The target is an RNase H type-1 domain-containing protein from Triticinae.

Target sequence: MVNVDAAVFSQSQRMGIGIVIRNHLGVVLAAKRRYVNQEVNPELAEAMAMRCALEFAEEAGFQSIVVASDCETLVTKVKNVAMDRSQIGAITFDIKRGASKFVSCLFTNINRSCNEAAHVLARSSEHDCGSCWFNVVPDVIRTIICNEQSLIE

Starting nanobody: EVQLVESGGGLVQPGGSLTLSCAASGSISNFNFVAWYRQAPGKKRELVAGIFSGKPPDYMDSVKGRFTISRDNAKNSVYLQMNSLRAEDTAVYYCTASMNVVVNPPEDKYWGQGTLVTVSS

The two are predicted to dock like this:
């Protein structure tokens, strides 16, 4: 499962991206944090984060993924086949193009309480710029990951 | 339900050309995405070329300028013209068509059985 979230930092006119990739047992396979020198509205920030998540998952060599977001309106727009000519429509098309590179790529809406690891990782980017983790849990989310793993049974 | 059947694979020497065809049993005119994927022995399946409706064709970097994807809605067919073939192009090639690449219902995405392309001296 690929968990994704964005954070908007209005004071610095920036945003952060958090991506956590886990197997069905909740074990962290990969994670990415990215600080972006751009401020956008929250829904567009979530769309940019989702596009980044697909790029990261492809780079990490995954072939079949489920992308999970707590932004229901974005998940609905990504699943819509209709052309959207807005600014977010350009990014949702990039997401669909990225999804076409996988054998299977599904999108699901989840509660924010189930996406806390990605959210904390995104917010931590304001003070600690960009990182990638492979087969290791970022320290900032370790307690959250342990708690979420204990609920998988 | 739409069935896809690939043809045109075979053995070819390096530098040669092949045309792959994908015949659909029904209309593909309302399918938003048509594509060719390939899988070499021991490798991951990868997107070779694809067409989103209303967009220019997309190609993987290693085939750009050598391969051309096309669709013919009147013939319910998808084609892949492969020129300047190399040994690394050896794979089973799969045709796909989908109304939505982010499909939850399986009836919105269809795959062919594959056709083998071998590039060897």

All structures and binding outcomes here are computed rather than measured.

## Mutant 1: F52I

The predicted affinity with F52I trails far behind that of the starting design. In the binder's CDR2, F52 rests against target helix residues F93, R97 and S100. The mutant cannot be placed reliably, so its new contacts are unknown.

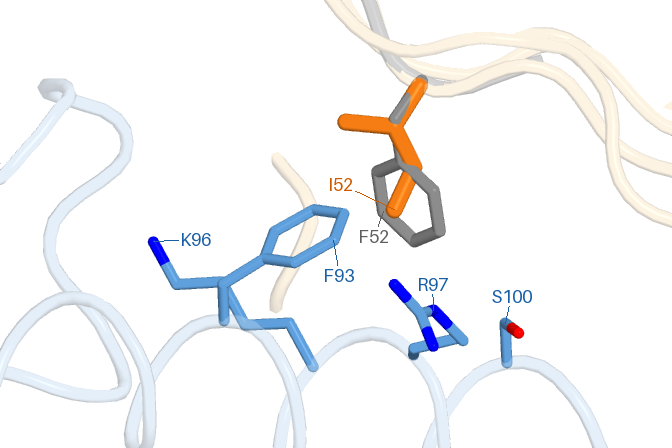
F52I overlaid on the earlier pose, with the old side chain gray, the new one orange and target F93, K96, R97 and S100 blue. In every panel, a dashed line is a polar contact in that particular model; a bond that most other predictions lack is treated as absent in the text.

## Mutant 2: F52I+M99V

The verdict on F52I+M99V is improved predicted binding, making it the current lead. I52 keeps target F93 and R97, while CDR3 position 99 only grazes target V81 before and after. Binder Y37 gains a hydrogen bond to the target F102 backbone, and binder V102 reaches target K96. Since F52I alone fares badly, M99V makes the difference in this background, perhaps by repositioning CDR3.

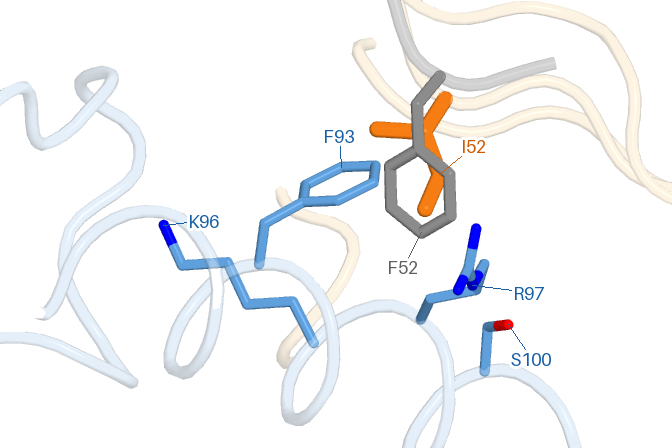
F52I beside target F93, K96, R97 and S100.

## Mutant 3: S98A

The S98A variant is a keeper, modelled to bind better, and becomes the current lead. Neither side chain at this CDR3 position makes a lasting target contact, so the effect is probably indirect. Binder K55 picks up target M83 and binder V103 meets target L106, while binder K44 loses its packing against target G61.

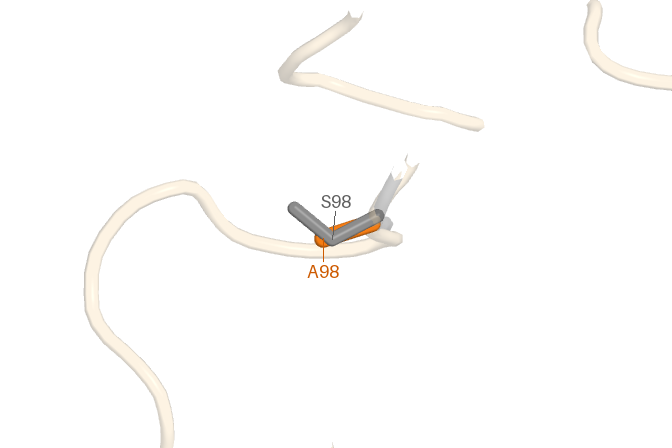
S98A, with no target residue near enough to draw.

## Mutant 4: F33L+V101I

Introducing F33L+V101I is expected to lower binding sharply. In the lead, CDR1 F33 touches target S100, and CDR3 V101 lies against target K96 and S100. Both substitutions keep hydrophobicity but change shape, and no dependable pose emerges. This pair alone cannot apportion the blame.

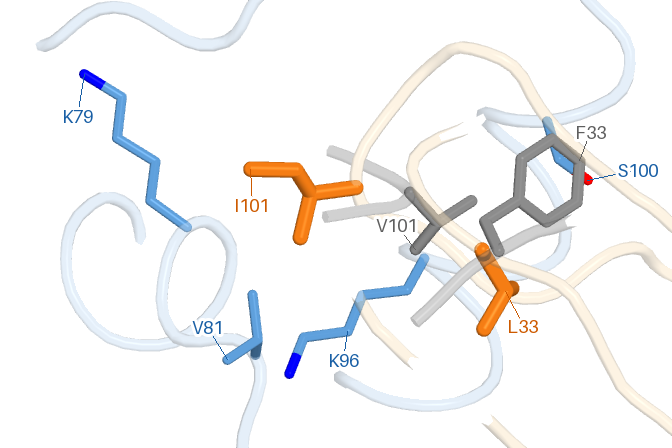
F33L+V101I with target K79, V81, K96 and S100.

## Mutant 5: V103M+K109Q

The computed effect of V103M+K109Q on binding is strongly unfavorable. In the lead's CDR3, V103 contacts target L106, and K109 hydrogen-bonds to the backbone of target F102 and V103. Shorter, uncharged glutamine may serve that backbone poorly, but the mutant's pose is uncertain and methionine could also contribute.

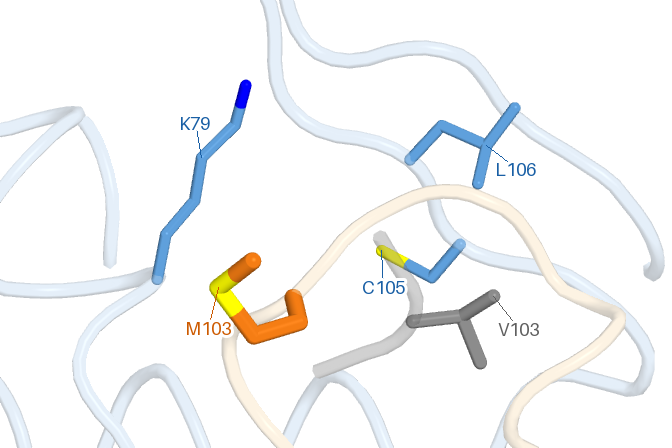
V103M overlaid on the earlier pose near target K79, C105 and L106.

## Mutant 6: N100D

Carrying N100D, the binder forms a far weaker predicted interaction than the current lead. This CDR3 residue keeps target V81 but exchanges its hydrogen bond to the target K79 backbone for a salt bridge with target K96. Binder L47 also gains target S100. Aspartate lacks asparagine's hydrogen-bond donor, which may matter more than either new contact.

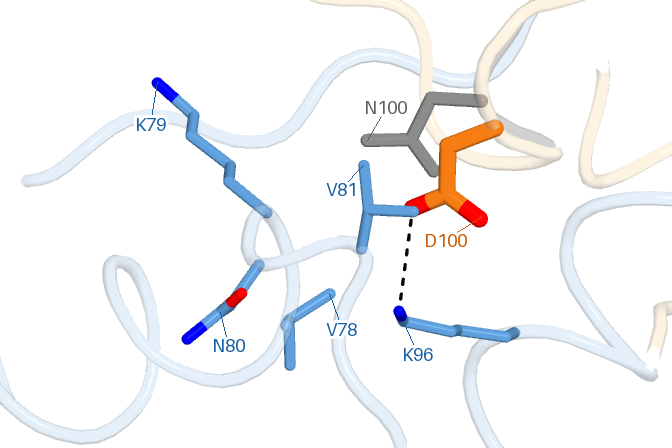
N100D among target K79, N80, V81 and K96.

## Mutant 7: F33Y

The modelled affinity with F33Y falls far short of the current lead's. Either ring sits against target S100, so the contacts don't explain the loss. The added hydroxyl may be costly to bury.

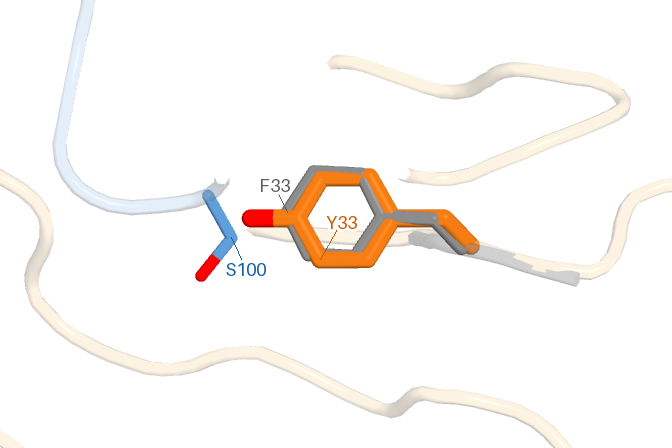
F33Y next to target S100.

## Mutant 8: F33L

The verdict on F33L is greatly reduced predicted binding. With leucine replacing the ring that meets target S100, the binder finds no convincing placement. F33L is therefore damaging even without V101I, and together with F33Y it suggests a close fit to phenylalanine.

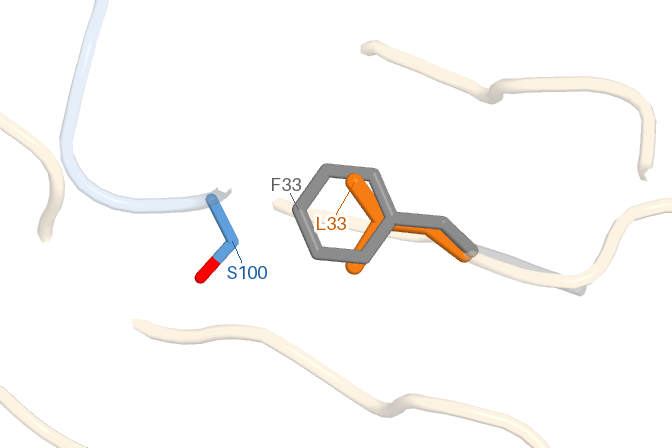
F33L overlaid on the earlier pose beside target S100.

## Mutant 9: V102Q+K109I

The V102Q+K109I variant is one to drop, predicted to bind far worse. Binder V102 nestles among target V78, K79, K96 and F107, where a polar amide probably fits badly. Isoleucine also cannot make K109's hydrogen bonds to the target backbone. No reliable pose results, and either substitution could be responsible.

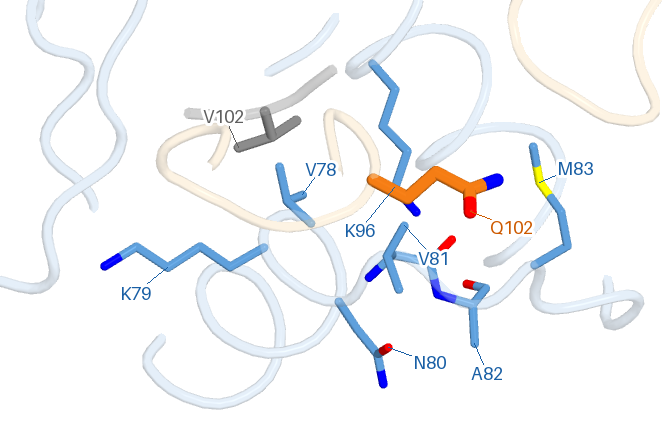
V102Q overlaid on the earlier pose near target V78, K79 and K96.

## Mutant 10: K55V+K109V

Introducing K55V+K109V is predicted to weaken binding severely and leaves the complex poorly defined. In CDR2, K55 lies along target M83 and F93, which valine may be too short to reach. Binder K109 again loses its hydrogen-bonding group, though its share of the damage is unknown.

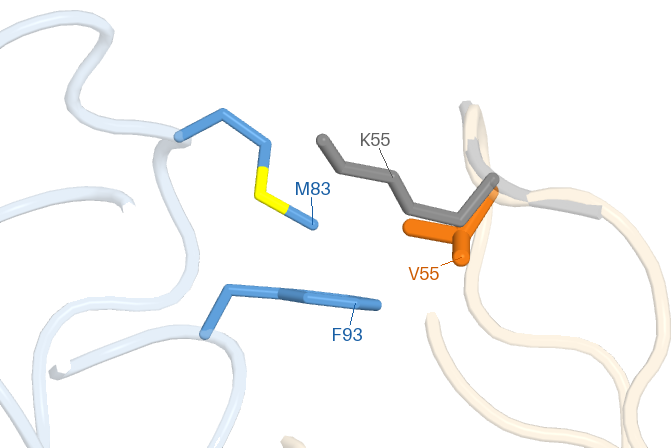
K55V overlaid on the earlier pose beside target M83 and F93.

## Mutant 11: V103Y

The modelled effect of V103Y on binding is unfavorable. Tyrosine still contacts target L106, but binder K109 loses its hydrogen bond to the target F102 backbone. The larger side chain may nudge CDR3 out of position.

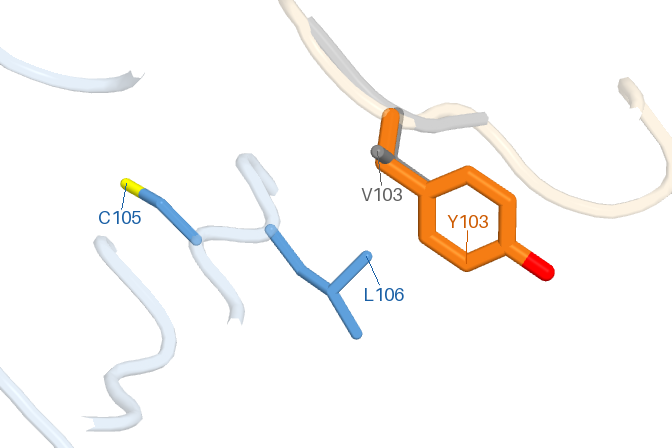
V103Y with target C105 and L106.

## Mutant 12: P105R

With P105R, the binder forms a stronger predicted interaction and becomes the current lead. Proline at this CDR3 position rests on target L106, whereas arginine only brushes it. Binder V103 also loosens from L106, but binder P106 takes up that contact, and framework W111 gains target V103. Arginine makes no salt bridge, so the benefit plausibly comes from the loop resettling.

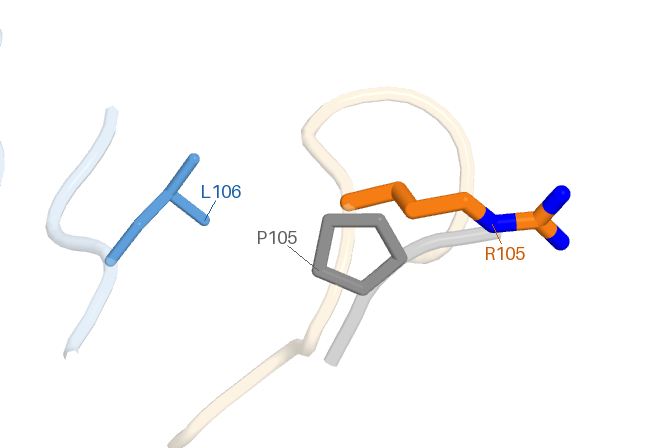
P105R beside target L106.

## Mutant 13: N104G

The computed affinity with N104G is far below the current lead's. Binder N104 only skims target K79 and L106, so direct contacts explain little. Glycine may make CDR3 too flexible, consistent with the lack of a trustworthy pose.

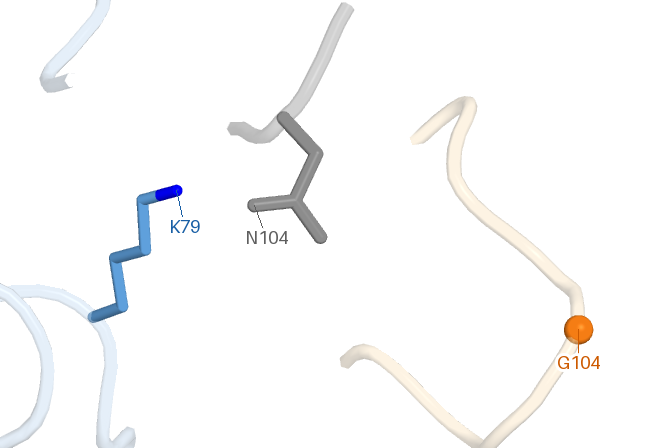
N104G overlaid on the earlier pose near target K79.

## Mutant 14: V103P

The verdict on V103P is essentially unchanged predicted binding, and the lead keeps valine. Both residues make only glancing contact with target C105 and L106. Compact proline seems easier to accommodate than tyrosine, although tyrosine was tried before P105R.

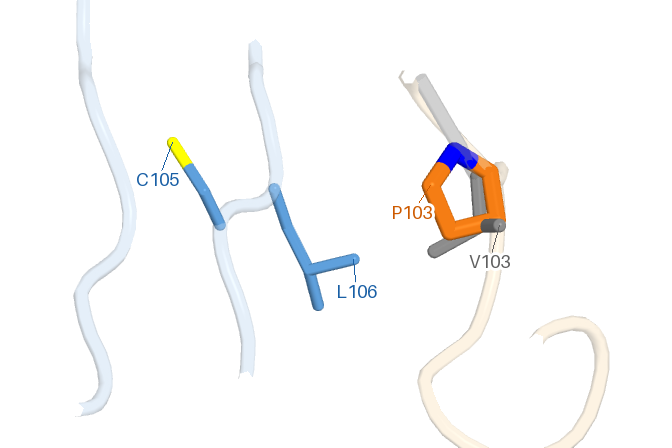
V103P alongside target C105 and L106.

## Mutant 15: D58Q

The D58Q variant is discarded, with much worse modelled binding. In the lead's CDR2, D58 lies against target R97. Glutamine keeps that contact and adds a hydrogen bond to target S100, so the contacts don't account for the loss. Removing a negative charge near R97 may, since the two form a salt bridge in the starting design.

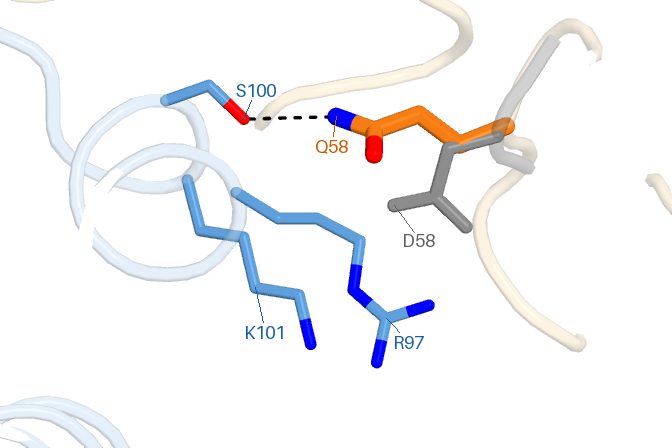
D58Q with target R97, S100 and K101.

## Mutant 16: N100E+R105S

Introducing N100E+R105S is expected to lower binding. E100 retains target V81 but loses the hydrogen bond to the target K79 backbone, and binder N32 loses contact with V81. Serine, like arginine, hardly reaches target L106. The missing bond echoes N100D, though the two substitutions' effects cannot be separated.

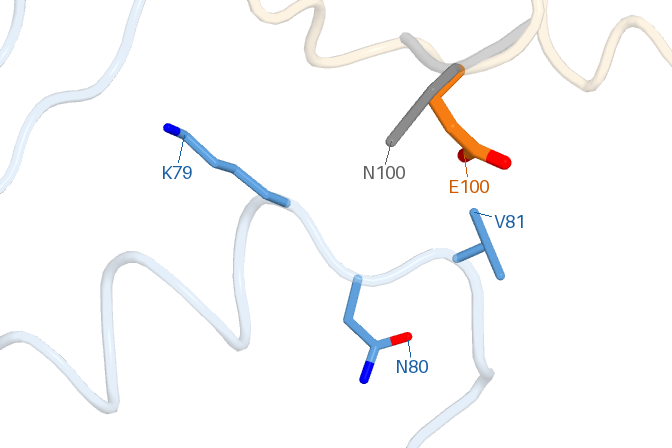
N100E near target K79, N80 and V81.

## Mutant 17: I52R

The predicted effect of I52R on binding is highly unfavorable. I52 sits against target F93 and R97, while the mutant has no credible pose. A long, positive side chain probably suits neither that packing nor R97's charge.

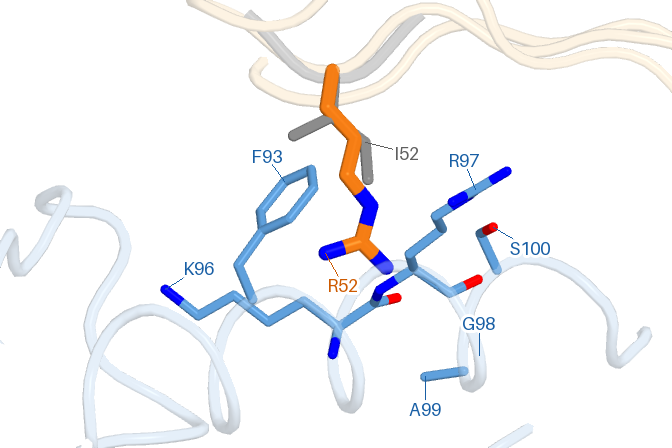
I52R overlaid on the earlier pose by target F93, K96, R97 and S100.

## What this target wants

The top-ranked variant is F52I+S98A+M99V+P105R, with a confidently modelled interface and far better predicted binding than the start.

Final sequence: EVQLVESGGGLVQPGGSLTLSCAASGSISNFNFVAWYRQAPGKKRELVAGIISGKPPDYMDSVKGRFTISRDNAKNSVYLQMNSLRAEDTAVYYCTAAVNVVVNRPEDKYWGQGTLVTVSS

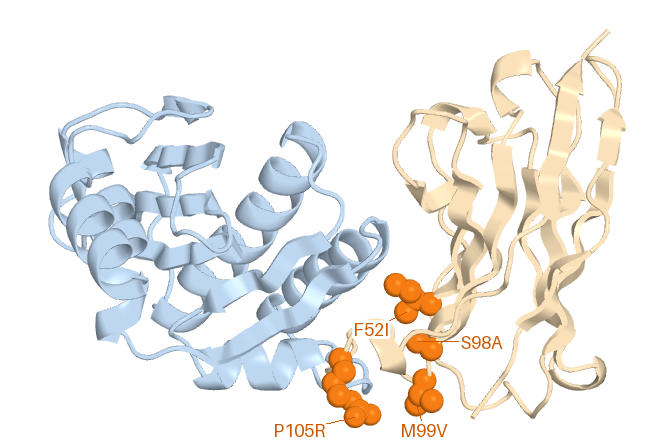
The final complex, with the target pale blue, the binder pale orange and substituted side chains as orange spheres.

Along the target helix bearing F93, R97 and S100, the predictions favor a binder with phenylalanine at 33, aspartate at 58 and a hydrophobic residue at 52, where isoleucine succeeds only alongside V99.

In CDR3, they favor N100 as a hydrogen-bond donor to the target K79 backbone. Small hydrophobic V101 and V102 supply packing, and K109 bonds to the backbone of target F102 and V103, though these three are changed only in double mutants. Framework Y37, K44 and R45 add hydrogen bonds but are never varied.

The predictions also favor A98, V99, N104 and R105 in the binder, probably for loop shape, since they make little target contact. They argue against acids at binder position 100, leucine or tyrosine at 33, arginine at 52, glutamine at 58, tyrosine at 103 and glycine at 104, even where the substitution brings a new salt bridge or hydrogen bond.